# Shaping a minibinder against a lytic transglycosylase

A phenylalanine on a surface loop offers its ring to a binder at the heart of this site, with an arginine next door and a methionine close by. The target is a lytic transglycosylase from Alphaproteobacteria, possibly a single domain of it, and the binder is a 92-residue minibinder. Nothing here is measured in the laboratory: structures and binding effects alike are computed.

Target sequence: MKATVLAFGLSALALGACVPQTAQKPKQMPGPVLTIAEAKAQASEQRKDEMLRELATCESGGHGEADRPIYGFRGMFVGRFQFMPRTVMAYVQQRDGRSLSFQEAKELAHDYDQAKELAKYMIFEQGRINDWPACSRKLGLVQQVAEIKSTQ

Starting binder: DEEELEEIEELLKAIKELVEALKEAKKRRKRGGKENSKLRRWFERIERYYDFLMKSGDKDDPKVKKYIKKLRSAYSDLKDVYEEFEEEEEEE

Predicted complex (target, then binder):
């Protein structure tokens, strides 16, 4: 009787079927349903992020380690995007209304995610492709930006 | 302020070094295109930094004004040397 209850419990729990089916069905929340517009915006952002990763790779001569500062040109250019700190200060002020110190601007430039979002703003909203003249020519960024904008 | 003066000093050093590198490259004509691309990228970085400092520098500080005058003169000399370098490269 106890062994039968355990056997029925295991079979009723459907240990084989329970592991794959019950864990997946009752506990899985449906993800958000994207509208067509939301799906297009997400795809567009992915393409921008891929382009910006290529730009950072070109500017940093590879992608150095994530937890190390990257400097170029006598330390005057900072991070994977090789920002001038004063450029960061100017565009963060324009984008967000925040006045960064020079040191805070250097710290932003070293943070890949923050630097990427600033470069995205500069390129796609402010047309500043020419802030990276060598890598933008090498990567064909003018054409890539035009293609990304045409799918929006 | 002190950060701006340090930036100007570093840019002056960078200008001097690029002028010397361009003169050396001219003497050695037909060095590899990779070295010439590095010199061009170097000039473009100096140009961007110079343009930004000229637009945004604190022109009321007497020390800054003196350094800005030095910087403008040094950049003019660099630009002359760089333009000769570019013209010769186009002929090649």
């Amino acid at each position: 009787m106890k062994a039968t209850v355990l056997a029925f419990g295991l079979s009723a729990l459907a240990l084989g079927a329970c592991v794959p089916q019950t864990a997946q069905k009752p506990k899985q929340m449906p993800g958000p349903v994207l509208t067509i517009a939301e799906a297009k915006a997400q795809a567009s952002e992915q393409r921008k992020d891929e382009m910006l990763r290529e730009l950072a790779t070109c500017e940093s001569g590879g992608h150095g380690e994530a937890d190390r500062p990257i400097y170029g040109f006598r330390g005057m250019f900072v991070g994977r995007f090789q920002f001038m700190p004063r450029t960061v200060m100017a565009y963060v002020q324009q984008r967000d209304g925040r006045s960064l110190s020079f040191q805070e601007a250097k710290e932003l430039a070293h943070d890949y995610d923050q630097a990427k979002e600033l470069a995205k703003y500069m390129i796609f909203e402010q047309g500043r492709i020419n802030d990276w003249p060598a890598c933008s020519r090498k990567l064909g960024l003018v054409q890539q930006v035009a293609e990304i904008k045409s799918t929006q | 302020d002190e950060e701006e003066l340090e930036e100007i000093e570093e840019l002056l050093k960078a200008i001097k070094e690029l002028v010397e590198a361009l003169k050396e490259a001219k003497k050695r004509r037909k060095r590899g295109g990779k070295e010439n691309s590095k010199l061009r990228r170097w000039f473009e970085r100096i140009e961007r930094y110079y343009d930004f400092l000229m637009k945004s520098g604190d022109k009321d500080d007497p020390k800054v004004k003196k350094y800005i005058k030095k910087l403008r003169s040094a950049y003019s000399d660099l630009k002359d040397v760089y333009e000769e370098f570019e013209e010769e490269e186009e002929e090649e």

The binder meets the target with two helices. Binder positions named below run from 1 to 52, and target positions from 59 upward. Each design is built on the running best, initially the starting binder, and compared with it.

## The contact faces of both helices

What happens with Asp1→Tyr + Glu7→Thr? Asp1, at the binder's tip, only grazes the target's Arg86. Glu7, in helix 1, forms a salt bridge with Arg86 and rests against it and Phe102.

Result: The design ranks worse, and no reliable binding arrangement emerges. Threonine is short and uncharged, so losing the salt bridge is a plausible cause, though either substitution could contribute.

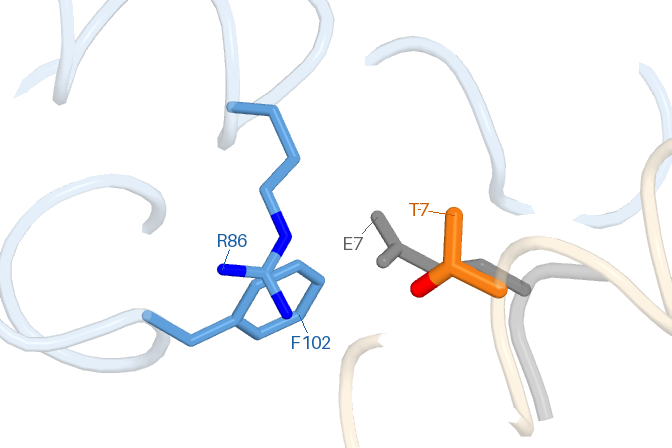
Glu7→Thr beside the target's Arg86 and Phe102, with the old side chain in gray, the new one in orange and target residues in blue. Dashes in these pictures mark polar contacts in a single prediction; the description keeps to bonds found in a majority of the models.

How does Arg48→Val fare in helix 2? The arginine lies against the target's Asp131 and Pro133 and hydrogen-bonds to the Asp131 backbone.

Result: Computed binding is about level, and the substitution is not kept. The binder shifts, and valine touches the same residues without the hydrogen bond, suggesting that this bond is dispensable.

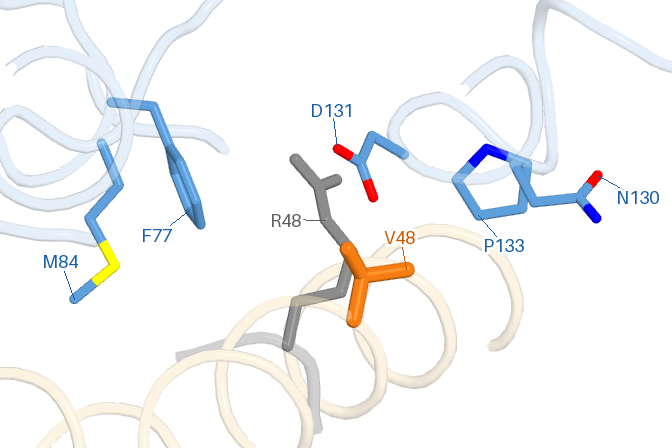
Arg48→Val with the target's Phe77, Met84, Asn130, Asp131 and Pro133.

What about Ala14→Phe + Trp42→Tyr? Both binder residues, one from each helix, sit against the target's loop phenylalanine, Phe73.

Result: The pair is predicted to diminish binding, and the binder has no dependable placement. A ring replacing alanine's methyl group may crowd the loop, while tyrosine offers less surface than tryptophan. The two effects cannot be separated.

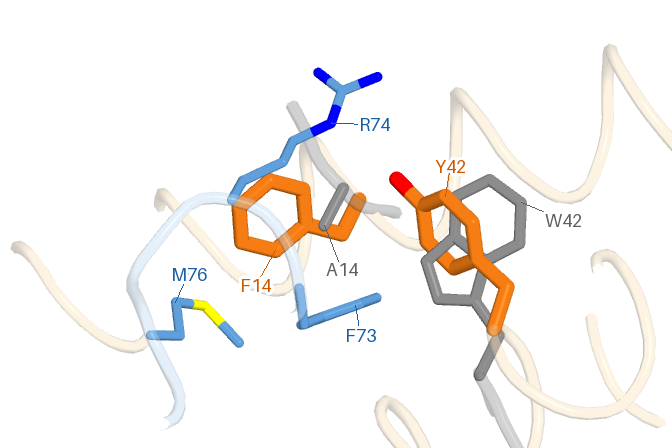
Ala14→Phe + Trp42→Tyr near the target's Phe73, Arg74 and Met76.

What follows from Lys13→Arg + Glu17→Ser? In helix 1, Lys13 touches the target's Arg74 despite their like charges, and Glu17 makes a salt bridge to it.

Result: Computed binding goes down, with no trustworthy model of the complex. Together the substitutions keep a positive charge near Arg74 and remove a negative one, probably a poor trade.

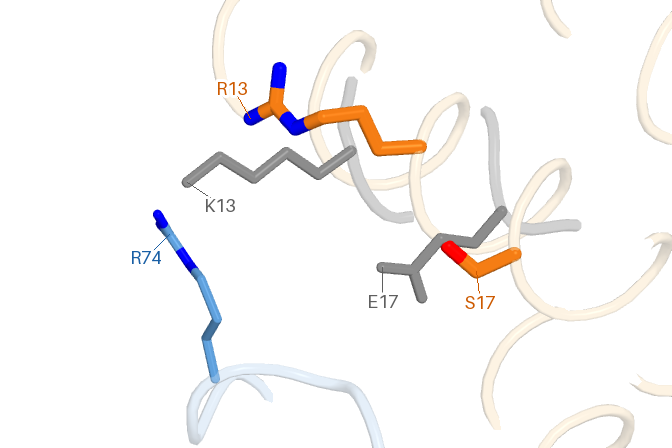
Lys13→Arg + Glu17→Ser around the target's Arg74.

What does Glu3→Gln do? Near the start of helix 1, Glu3 leans on the target's Phe102.

Result: This design ranks better and becomes the running best. Gln3 keeps that contact. Elsewhere, the binder's Glu4 settles against Arg86 and its Arg48 reaches Glu59 and Phe77, while Glu7 leaves Phe102 and Lys13 no longer touches Arg74. A neutral amide may suit an aromatic neighbor better than a charge does, but the contacts offer no clear explanation.

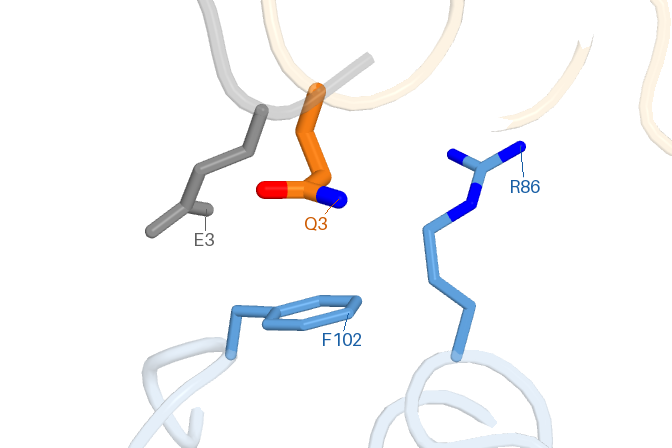
Glu3→Gln with the target's Arg86 and Phe102.

How does the binder respond to Lys13→Asp + Ala14→Asp? Lys13 holds its positive charge near the target's Arg74, and Ala14 touches Phe73.

Result: The ranking hardly moves, so the running best stands. The binder sits in a different orientation, where neither aspartate keeps a steady contact. That says little about how acids would fare here in the earlier arrangement.

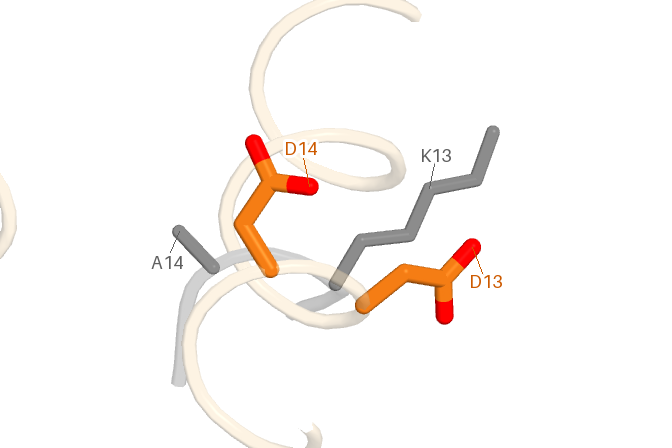
Lys13→Asp + Ala14→Asp, with the old binder laid onto the new pose and no target residue near enough to draw.

## Helix 2 and the target's loop

What is the effect of Arg48→Pro + Tyr49→Leu? Arg48 now pairs with the target's Glu59, touches Phe77 and Pro133, and bonds to the Asp131 backbone. Tyr49 lies across Met76, Phe77 and Met84.

Result: The design ranks far worse and cannot be placed with confidence. Proline lacks the backbone hydrogen that a helix needs and may distort helix 2. Leucine may also cover the hydrophobic patch less well.

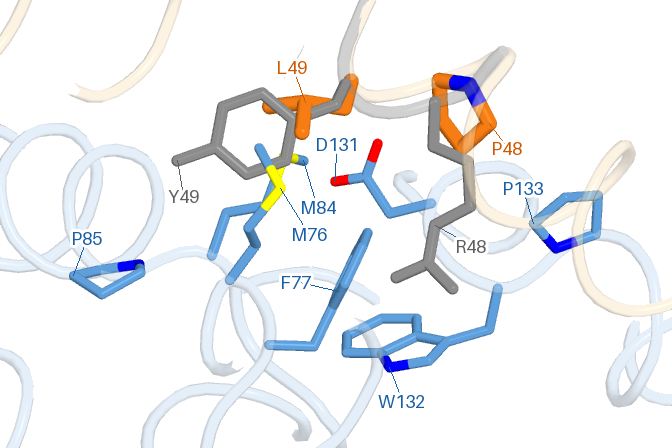
Arg48→Pro + Tyr49→Leu laid onto the earlier design's pose, with target residues including Met76, Phe77, Met84, Asp131 and Pro133.

Where does Glu4→Leu + Arg45→Lys lead? Glu4 touches the target's Arg86 and forms a salt bridge with it. Arg45, in helix 2, makes a salt bridge and a backbone hydrogen bond with Glu59, hydrogen-bonds to Gln82, and lies against Phe73, Phe77 and Gln82.

Result: The pair is predicted to boost binding, and both substitutions join the running best. Leu4 only brushes Arg86, and Lys45 keeps just the phenylalanine contacts. The binder's Glu7 regains Phe102 and its Phe52 meets Thr87, while Arg48 lets go of Glu59 and Phe77. With polar bonds lost, the contacts do not readily explain the gain, and neither substitution can claim it alone.

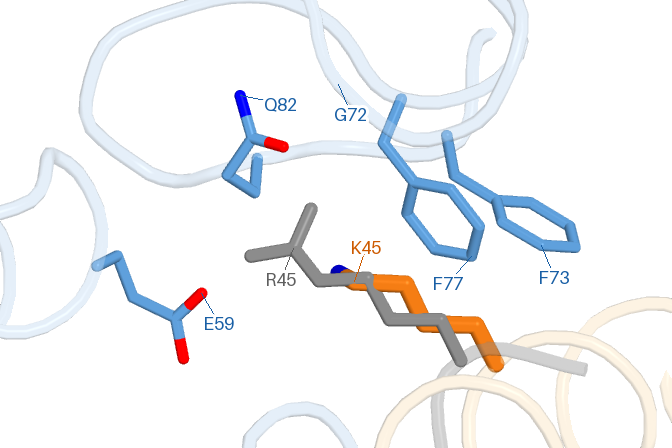
Arg45→Lys among the target's Glu59, Gly72, Phe73, Phe77 and Gln82.

What comes of Leu11→Tyr + Trp42→Gln? Leu11, in helix 1, nestles against the target's Met76, and Trp42 against Phe73.

Result: Computed binding goes down sharply. Both new residues keep those partners, but the binder's Glu10 loses Met76, Tyr49 loses Phe77, and Phe52 trades Met84 for Ala90. More polar side chains of different shapes probably fit this greasy surface less snugly.

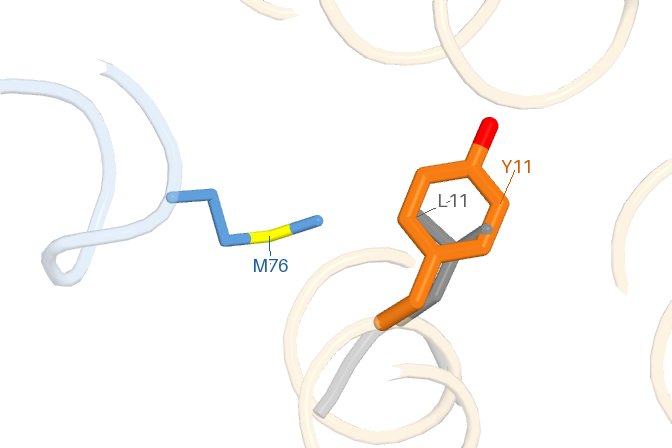
Leu11→Tyr beside the target's Met76.

What does Glu10→Tyr mean for binding? Glu10, in helix 1, forms a salt bridge with the target's Arg74 and touches Met76.

Result: It is expected to hurt. Tyr10 still meets Met76, and the binder's Lys45 gains a hydrogen bond to Gln82, but the salt bridge is gone. Charge pairing seems to matter more here than an added ring.

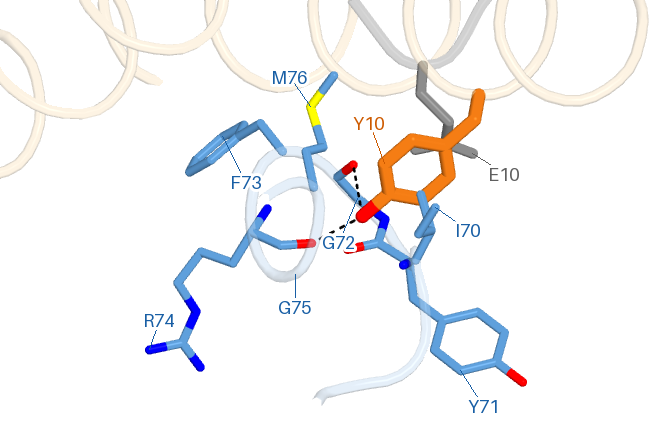
Glu10→Tyr along the target's loop from Ile70 to Met76, including Arg74.

And Tyr49→Val by itself? The tyrosine spans the target's Met76, Phe77 and Met84.

Result: This design ranks worse. Valine retains Phe77 and Met84 but misses Met76, and the binder's Arg48 slips off Pro133. The patch appears to favor a larger side chain, and valine is also a weak helix former.

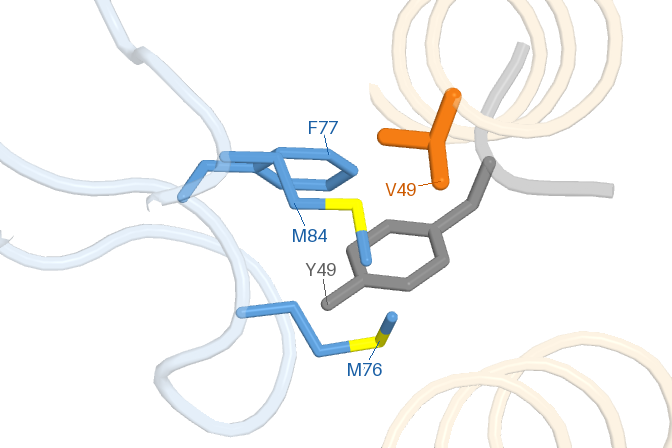
Tyr49→Val facing the target's Met76, Phe77 and Met84.

## Helix 1 and the target's arginines

What happens with Glu7→Pro + Glu17→Gln? Glu7 pairs with the target's Arg86 and touches Phe102, while Glu17 pairs with Arg74.

Result: The combination is expected to hurt badly, and no convincing complex forms. Neither new residue can make a salt bridge, and proline may disrupt helix 1 as well.

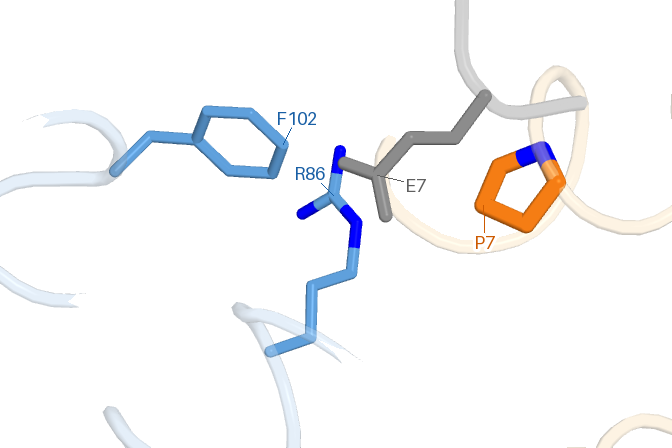
Glu7→Pro near the target's Arg86 and Phe102.

How does Glu7→Gln fare alone? It replaces the same partner of the target's Arg86 and Phe102 with a neutral side chain of similar shape.

Result: Computed binding goes down steeply, again without a reliable placement. Because little changes except charge, the salt bridge to Arg86 looks central, which fits the threonine and proline designs too.

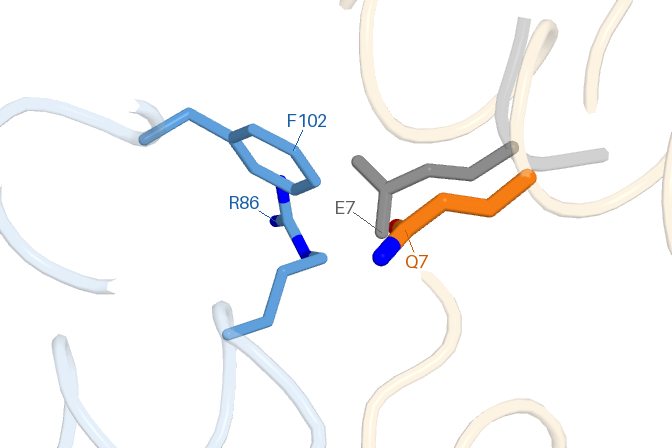
Glu7→Gln with the target's Arg86 and Phe102.

## Around Glu59 and Phe73

What about Glu17→Asp + Arg41→Tyr? Glu17 makes its salt bridge to the target's Arg74. Arg41, in helix 2, began paired with Glu59 but has no steady contact in the running best.

Result: The design ranks far better and takes over as the running best. Asp17 preserves the salt bridge, while Tyr41 hydrogen-bonds to Glu59 and lies against it and Ala134. The binder's Ala14 also reaches Met76 and Lys13 touches Arg74 again, though some contacts lapse, including Arg48's bond to Asp131. Tyrosine plausibly fills an unused spot, but the shorter acid may share the credit.

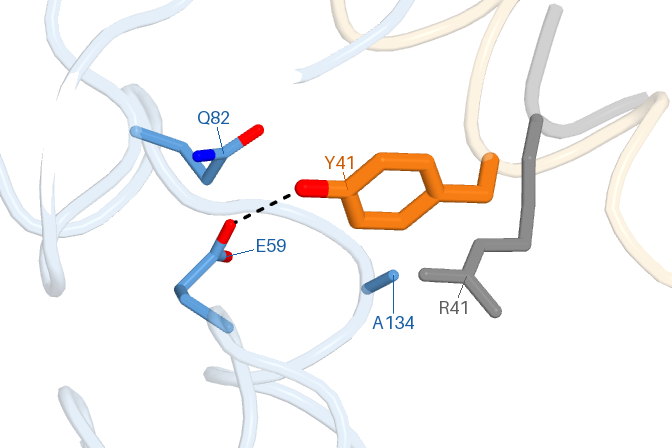
Arg41→Tyr with the target's Glu59, Gln82 and Ala134.

What does Ala14→Trp do? The binder's small alanine now touches the target's Phe73 and Met76.

Result: It is predicted to diminish binding greatly. Trp14 lies against Gly72 and Phe73 and hydrogen-bonds to the Gly72 backbone, and the binder's Tyr49 regains Met76 and Phe77. Yet Tyr41 no longer rests on Glu59, Trp42 leaves Gly72, and Lys13 loses touch with Arg74. The bulky ring probably displaces its neighbors, consistent with the earlier phenylalanine design.

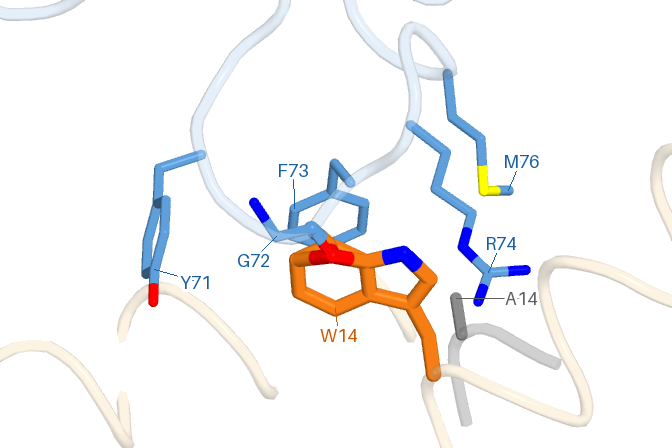
Ala14→Trp beside the target's Tyr71, Gly72, Phe73, Arg74 and Met76.

## What this target wants

The best design overall carries Glu3→Gln + Glu4→Leu + Glu17→Asp + Arg41→Tyr + Arg45→Lys. It ranks far better than the start, with a confidently predicted interface.

Final binder: DEQLLEEIEELLKAIKDLVEALKEAKKRRKRGGKENSKLRYWFEKIERYYDFLMKSGDKDDPKVKKYIKKLRSAYSDLKDVYEEFEEEEEEE

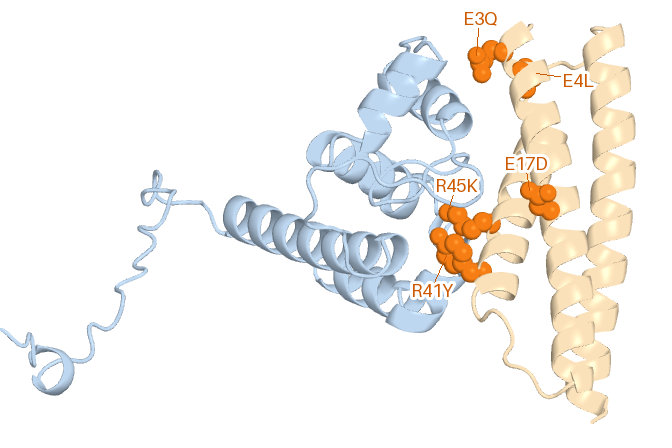
The whole final complex, with the target in pale blue, the binder in pale orange and side chains that differ from the start as orange spheres.

On binder helix 1, the predictions favor acids facing the target's arginines: Glu7 above all, for Arg86, and Glu10 and Asp17 for Arg74. Neutral Gln3 is preferred beside Phe102.

Around the target's Phe73, Met76, Phe77 and Met84, they favor a small residue at binder position 14 and a large one such as tyrosine at 49. Leu11 and Trp42 look worth keeping, though they change only alongside other positions. Tyr41 and Lys45 both meet Glu59 in the final model, each having arrived in a favorable pair, while position 48 tolerates valine.

The predictions argue against neutralizing the acids that pair with Arg86 and Arg74, placing bulky rings at position 14, shrinking Tyr49, or putting proline within either helix.